A methionine on one of the target's helices, with a leucine and an isoleucine beside it, forms a hydrophobic patch in a site that also contains several acidic side chains. The target is a bacterial carboxymuconolactone decarboxylase-like domain-containing protein, and the binder is a nanobody. All structures and outcomes here are computed rather than measured, with each variant ranked by how a structure prediction model rates its interface.

Target sequence: MEFTIHTLETAPNASKESLAHAKETFGFIPNLEGIFAEAPALLKGSMTLWDLFETTSFTAIEQQIIYLTANYENSCNYCMAAHSGLAKMIGMSDEDVEALRNGTPMSDKKLQALRHFTQQMVRQRGWVEDNDIEAFMAAGYVKQQVLEVILGIAIKVMHNYTNHVAKTPLDKQFSKNIWSKPDVT

Starting nanobody: QVQLQESGGGSVQAGGSLKLSCAASGRLSDFASLGWFRQAPGQDREFVATILPSGYATYADSVKGRFTISRDNAKNTGYLQMNSLKPEDTAVYYCAASKRLFARRSSDFAYWGQGTQVTVSS

In silico complex, binder last:
């Protein structure tokens, strides 16, 4: 099944405002948002939740760790490539970006605890154990942040699943960060 | 949290240059975007420039080629080099910080400085 990568000209009228906003925000319309435009509610919902997640109590670095962890667990090549670039732009170290791309431990214990908790949430579909929550909070996070991780995961479900269904081609703007999930056991 | 303080404003003749500084208290590394806005008398606050920790910068069309935003992450300080100044650049200049990756609208910025006056005489 092929899905149209919409432009401002081809999109349903209900999607045009959201696509224009995406172009203003990113400087172009990413292929994912072009595909989202087939379903105006999905496009608007995704962009709204993205904006809300930016207002959470997490730092910009922590927000990208949540996104990159979800992308890794869901094996989304498109989103991993895009977010690798974004993480570098906001100042995440090359070492941390590579750890998230390779599934290897991060050196900062607090950030690794965030990654681990996010990973468990995705793998277990929210059925984390009390021990997981306790370890996350012991690393310096609070109950509010337990719930805020869920918002980041929900956003990536929308993005990762759309890319899987539509087989979204990678934008040339993201091509230097091409990714496939490593074979780890 | 972060507190922002601008400096380097003043009066200059048209064609001149000024360099504004934005000193941050707290951890500027917790924020993605550092930006400059300006407000002339009787006008809305206007986007000037933003910069990410990587050095990726975005400019308003009205200042492209004349203004350069920069950031010293080790010193928690941002800068705005303003060259070829015009009377139209006269405004109060504000430093702002945001967690948003591509912040451009004033509503995208949660933290603001007090402002510094720039006056450009013809």

Residues are numbered sequentially along each chain, not by an antibody scheme. In the starting model, the nanobody's CDR2 covers the target's patch: L52, S54 and Y56 lie against M89, and P53 against I90. From CDR3, L101 meets target L86 and I90, while F102 rests on T25, F26, L86 and M89. Binder R100 forms salt bridges with target D51 and E54, and binder R105 with E24. Each design is compared with its parent, the best design up to that point.

The first design, with L52->M, Y56->I and R100->N, ranks far worse than the starting nanobody. The model cannot place it reliably on the target. Both CDR2 substitutions reshape the cover over target M89, and a short, neutral asparagine cannot reproduce the arginine's salt bridges, so either region could be responsible.

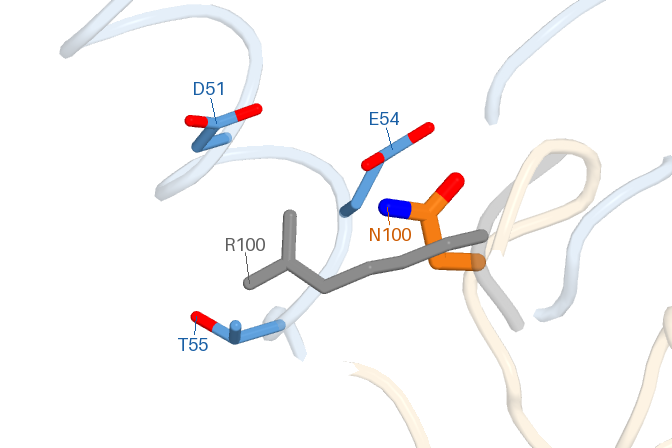
R100->N near target D51, E54 and T55, overlaid on the parent's pose, with the old side chain gray, the new one orange and target residues blue. These views use one predicted model apiece and draw its polar contacts as dashes; the text goes by what most predictions agree on, which may be fewer bonds.

Combining R100->H, L101->I and F109->Y, all in CDR3, gives a design that ranks better. H100 still lies against target D51 and E54, with a hydrogen bond to E54 in place of the salt bridges. I101 keeps the backbone hydrogen bond to E54 and the contact with I90, though not with L86, and position 109 has no lasting contact before or after. Binder D30 also loses target T59, and binder K99 its bond to the F58 backbone. These mostly lost contacts do not explain the gain, but the design becomes the parent.

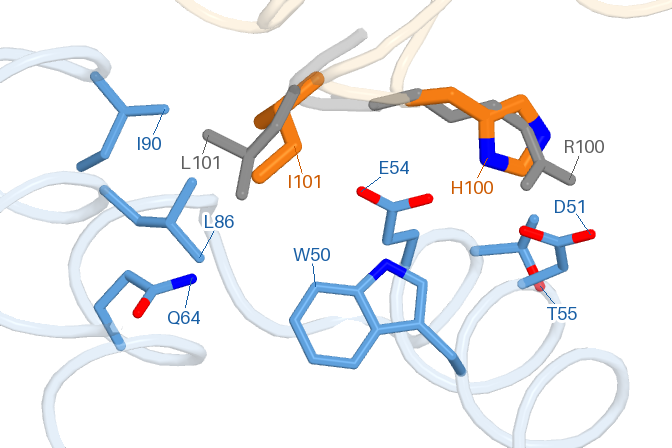
R100->H and L101->I among target W50, D51, E54, T55, Q64, L86 and I90.

With P53->A, Y56->R and I101->L, the design ranks far worse. R56 still reaches target M89, and L101 makes the same contacts as the isoleucine. A53, however, no longer touches I90, and binder S54 loses its backbone-to-backbone bond with M89. CDR2 may be seated less well, perhaps because a charged arginine covers methionine less suitably than an aromatic ring does.

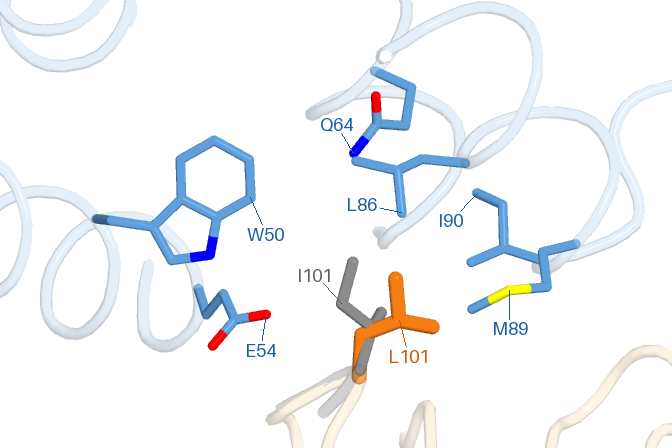
I101->L with target W50, E54, Q64, L86, M89 and I90.

L52->I, K99->R and R104->K together also rank far worse, and no dependable binding mode emerges. In the parent, L52 touches target M89, K99 hydrogen-bonds to the T56 backbone, and R104 only grazes E24. The substitutions are conservative, but earlier branching at 52 or a broader cationic tip at 99 could disturb a close fit.

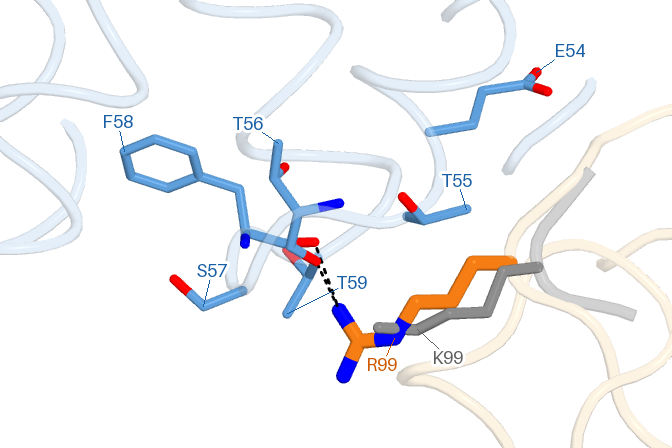
K99->R beside target E54, T55, T56, S57, F58 and T59.

A design carrying L52->M, S54->V and R104->M ranks far worse than its parent. Several hydrophobic contacts appear: M52 reaches target I90 as well as M89, M104 lies against E24, and binder I101 trades I90 for W50 and L86. Yet V54, which has no hydroxyl, touches M89 without the serine's hydrogen bonds to its backbone. The added nonpolar contact seems not to compensate for this polar anchor.

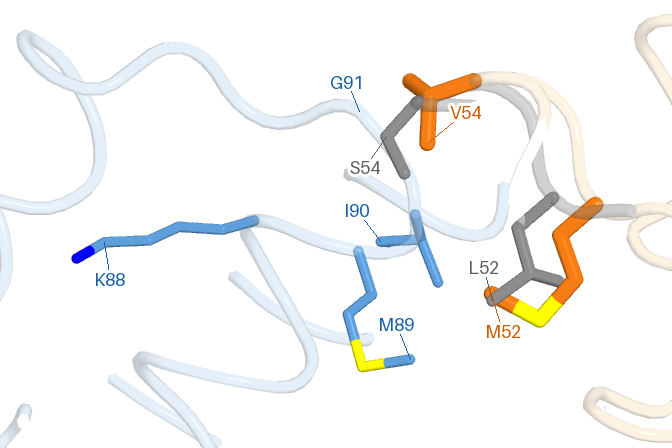
S54->V and L52->M near target K88, M89, I90 and G91.

The ranking is better with F31->Y, A32->L and P53->N. In CDR1, the longer L32 reaches target A60, which the alanine did not, while position 31 stays free of steady contact. N53 gives up the proline's contact with I90, but binder L52 and S54 now touch that residue, and I101 gains M89. S54 keeps only a hydrogen bond to the M89 backbone from its earlier contacts there, and binder K99 releases target T56. The new CDR1 contact and the rearranged CDR2 are both plausible contributors, and all three substitutions pass to the new parent.

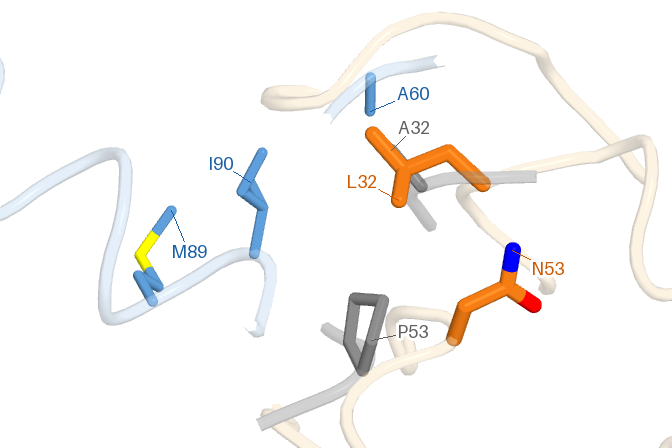
A32->L and P53->N with target A60, M89 and I90.

Substituting L52->W, S54->N and Y56->P yields a design that ranks far worse. Its position on the target is uncertain. The parent's residues all engage target M89, and a bulky indole, a longer polar group and a backbone-constraining proline probably cannot preserve that fit together.

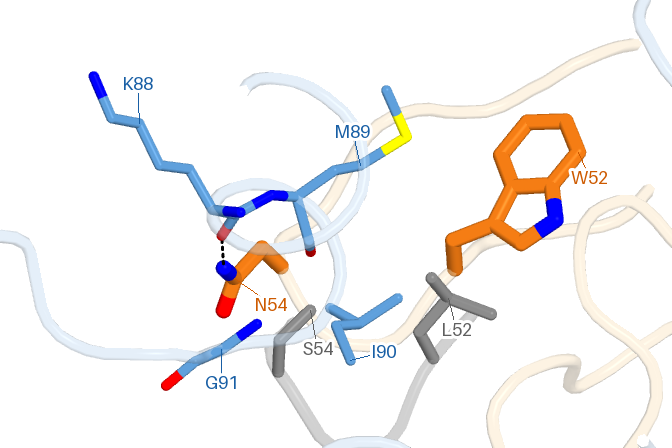
S54->N and L52->W beside target K88, M89, I90 and G91.

Y56->H, H100->G and R104->N likewise rank far worse, again without a trustworthy pose. Glycine removes the side chain that met target D51 and E54, and histidine offers M89 a smaller, more polar ring than tyrosine. Position 104 had little contact to lose.

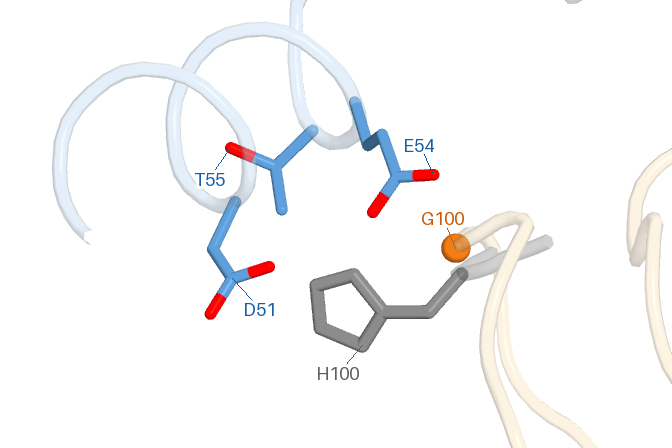
H100->G overlaid on the parent's pose, near target D51, E54 and T55.

For N53->D, H100->R and S106->T, the result is a far worse rank. R100 restores the salt bridges with target D51 and E54, but it loses the histidine's close fit against E54, and binder L32 leaves A60. Positions 53 and 106 make no steady contact in either form. Charge pairing is evidently no guarantee of a better predicted interface, although the new negative charge in CDR2 may share the blame.

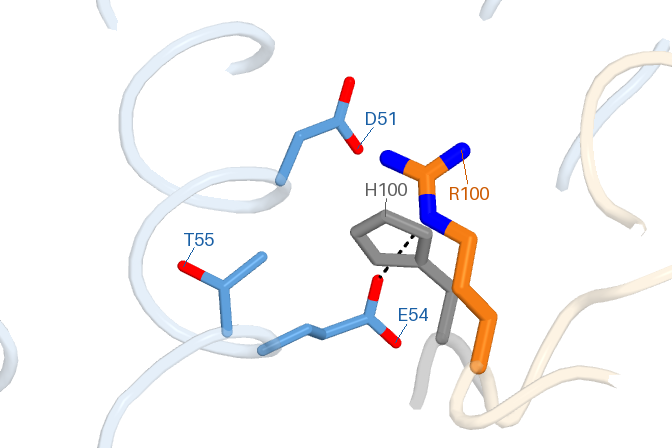
H100->R facing target D51, E54 and T55.

The design with L52->G, Y56->W and F102->P ranks far worse. The model finds no settled arrangement for it. Glycine strips away the leucine's contact with target M89 and I90, proline cannot span the surface from T25 to M89 as phenylalanine does, and a larger ring at 56 is unlikely to replace either.

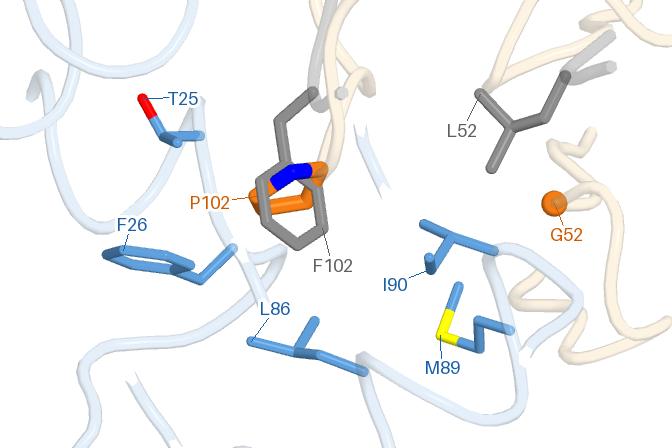
F102->P and L52->G with target T25, F26, L86, M89 and I90.

Within CDR3, F102->I, R104->Y and R105->A rank far worse and leave the pose unresolved. Isoleucine is hydrophobic but lacks the broad face that F102 presents to target T25, F26, L86 and M89. Alanine also removes the side chain of R105, which in the parent hydrogen-bonds to target H21 and lies along H21 and E24. Either loss could outweigh the change at the peripheral position 104.

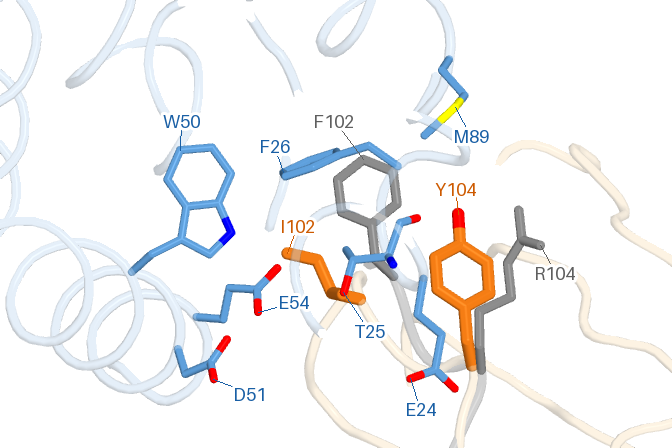
F102->I and R104->Y overlaid on the parent's pose, with target E24, T25, F26, W50, D51, E54 and M89.

When S54->W, H100->T and I101->R are combined, the design ranks far worse. No reliable complex is predicted. Tryptophan replaces the small serine bonded to the target's M89 backbone, threonine may be too short to reach E54, and arginine brings charge to where I101 meets the nonpolar L86, M89 and I90.

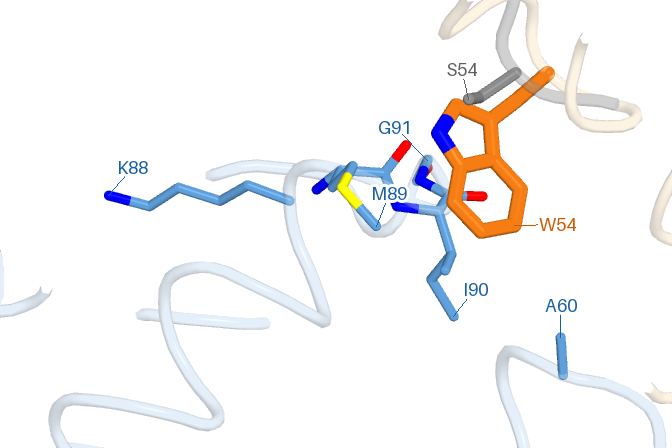
S54->W overlaid on the parent's pose, near target A60, K88, M89, I90 and G91.

H100->R, R104->K and S106->T produce a design that ranks worse, by a smaller margin. R100 lies against target D51 and E54 and forms a salt bridge with D51, but the hydrogen bond to E54 is gone. K104 merely brushes E24 and T25, and T106 makes no steady contact. Position 100 shows the clearest change, which suggests that the compact histidine suits this site better.

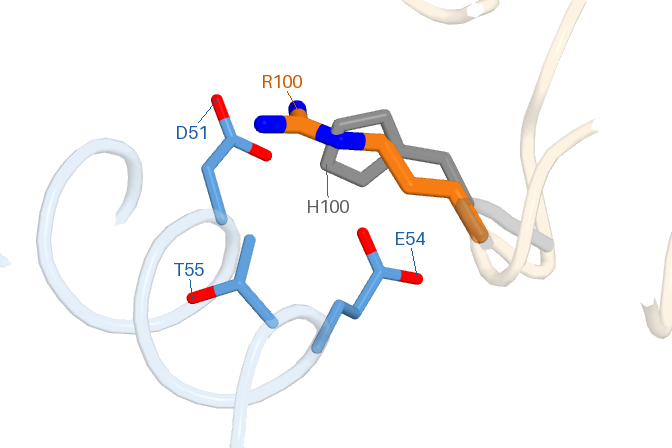
H100->R with target D51, E54 and T55.

A far worse rank follows from S33->Y, H100->R and I101->L, and the model cannot dock the design with confidence. The CDR3 pair reverts to the starting residues, which did support a pose against target D51, E54 and I90. A bulky tyrosine at 33, where serine had no steady contact, may therefore crowd the loops, though its effect is not isolated.

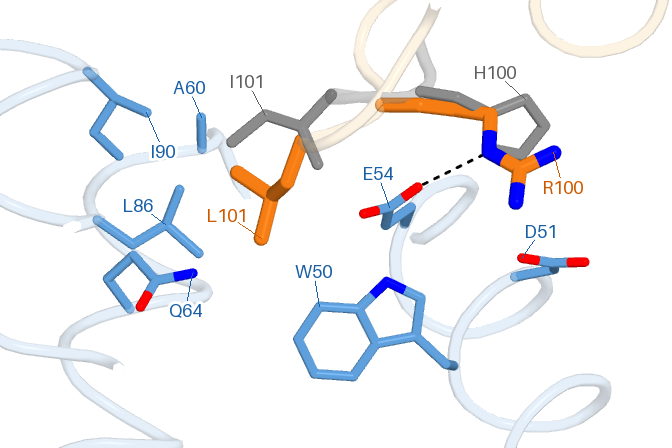
I101->L and H100->R among target W50, D51, E54, A60, Q64, L86 and I90.

With S33->T, A57->T and R104->K, the design ranks better and replaces the parent. Neither threonine makes steady contact with the target, and K104 loses the arginine's faint touch on E24. The contacts offer no explanation, and any benefit may come indirectly, through the shape of the loops.

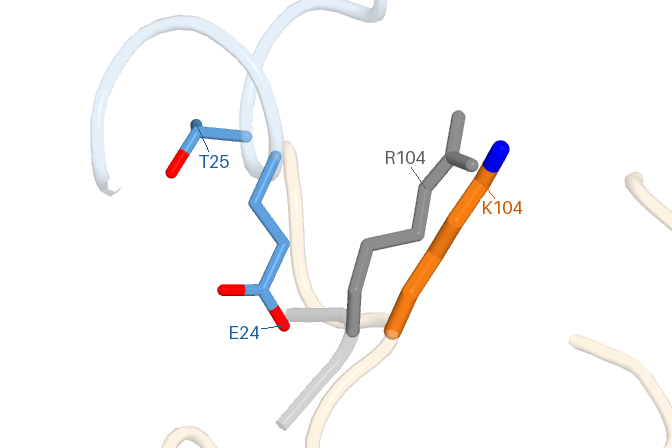
R104->K near target E24 and T25.

This design is the best overall. It ranks far better than the starting nanobody and has a confidently predicted interface, carrying F31->Y, A32->L, S33->T, P53->N, A57->T, R100->H, L101->I, R104->K and F109->Y.

Final nanobody: QVQLQESGGGSVQAGGSLKLSCAASGRLSDYLTLGWFRQAPGQDREFVATILNSGYTTYADSVKGRFTISRDNAKNTGYLQMNSLKPEDTAVYYCAASKHIFAKRSSDYAYWGQGTQVTVSS

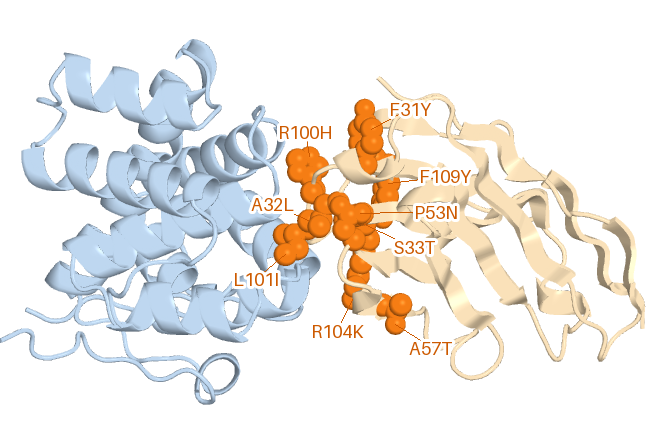
The final complex, with the target pale blue, the binder pale orange and side chains that differ from the start as orange spheres.

Because substitutions always come in groups, the preferences of single positions remain inferences. The predictions favor a binder that surrounds the target's L86, M89 and I90 with well-fitted hydrophobic side chains: leucine at 52, tyrosine at 56, isoleucine at 101 and phenylalanine at 102, whose ring also reaches T25 and F26. Around this core they favor a small hydrogen-bonding serine at 54 for the M89 backbone, histidine at 100 against D51 and E54, arginine at 105 along H21 and E24, and leucine at 32 against A60. They disfavor designs that reshape 52, 54 or 56, remove the ring at 102, put charge at 101 or shorten the side chain at 100. Returning to arginine at 100 is not favored either, despite the salt bridges it can offer.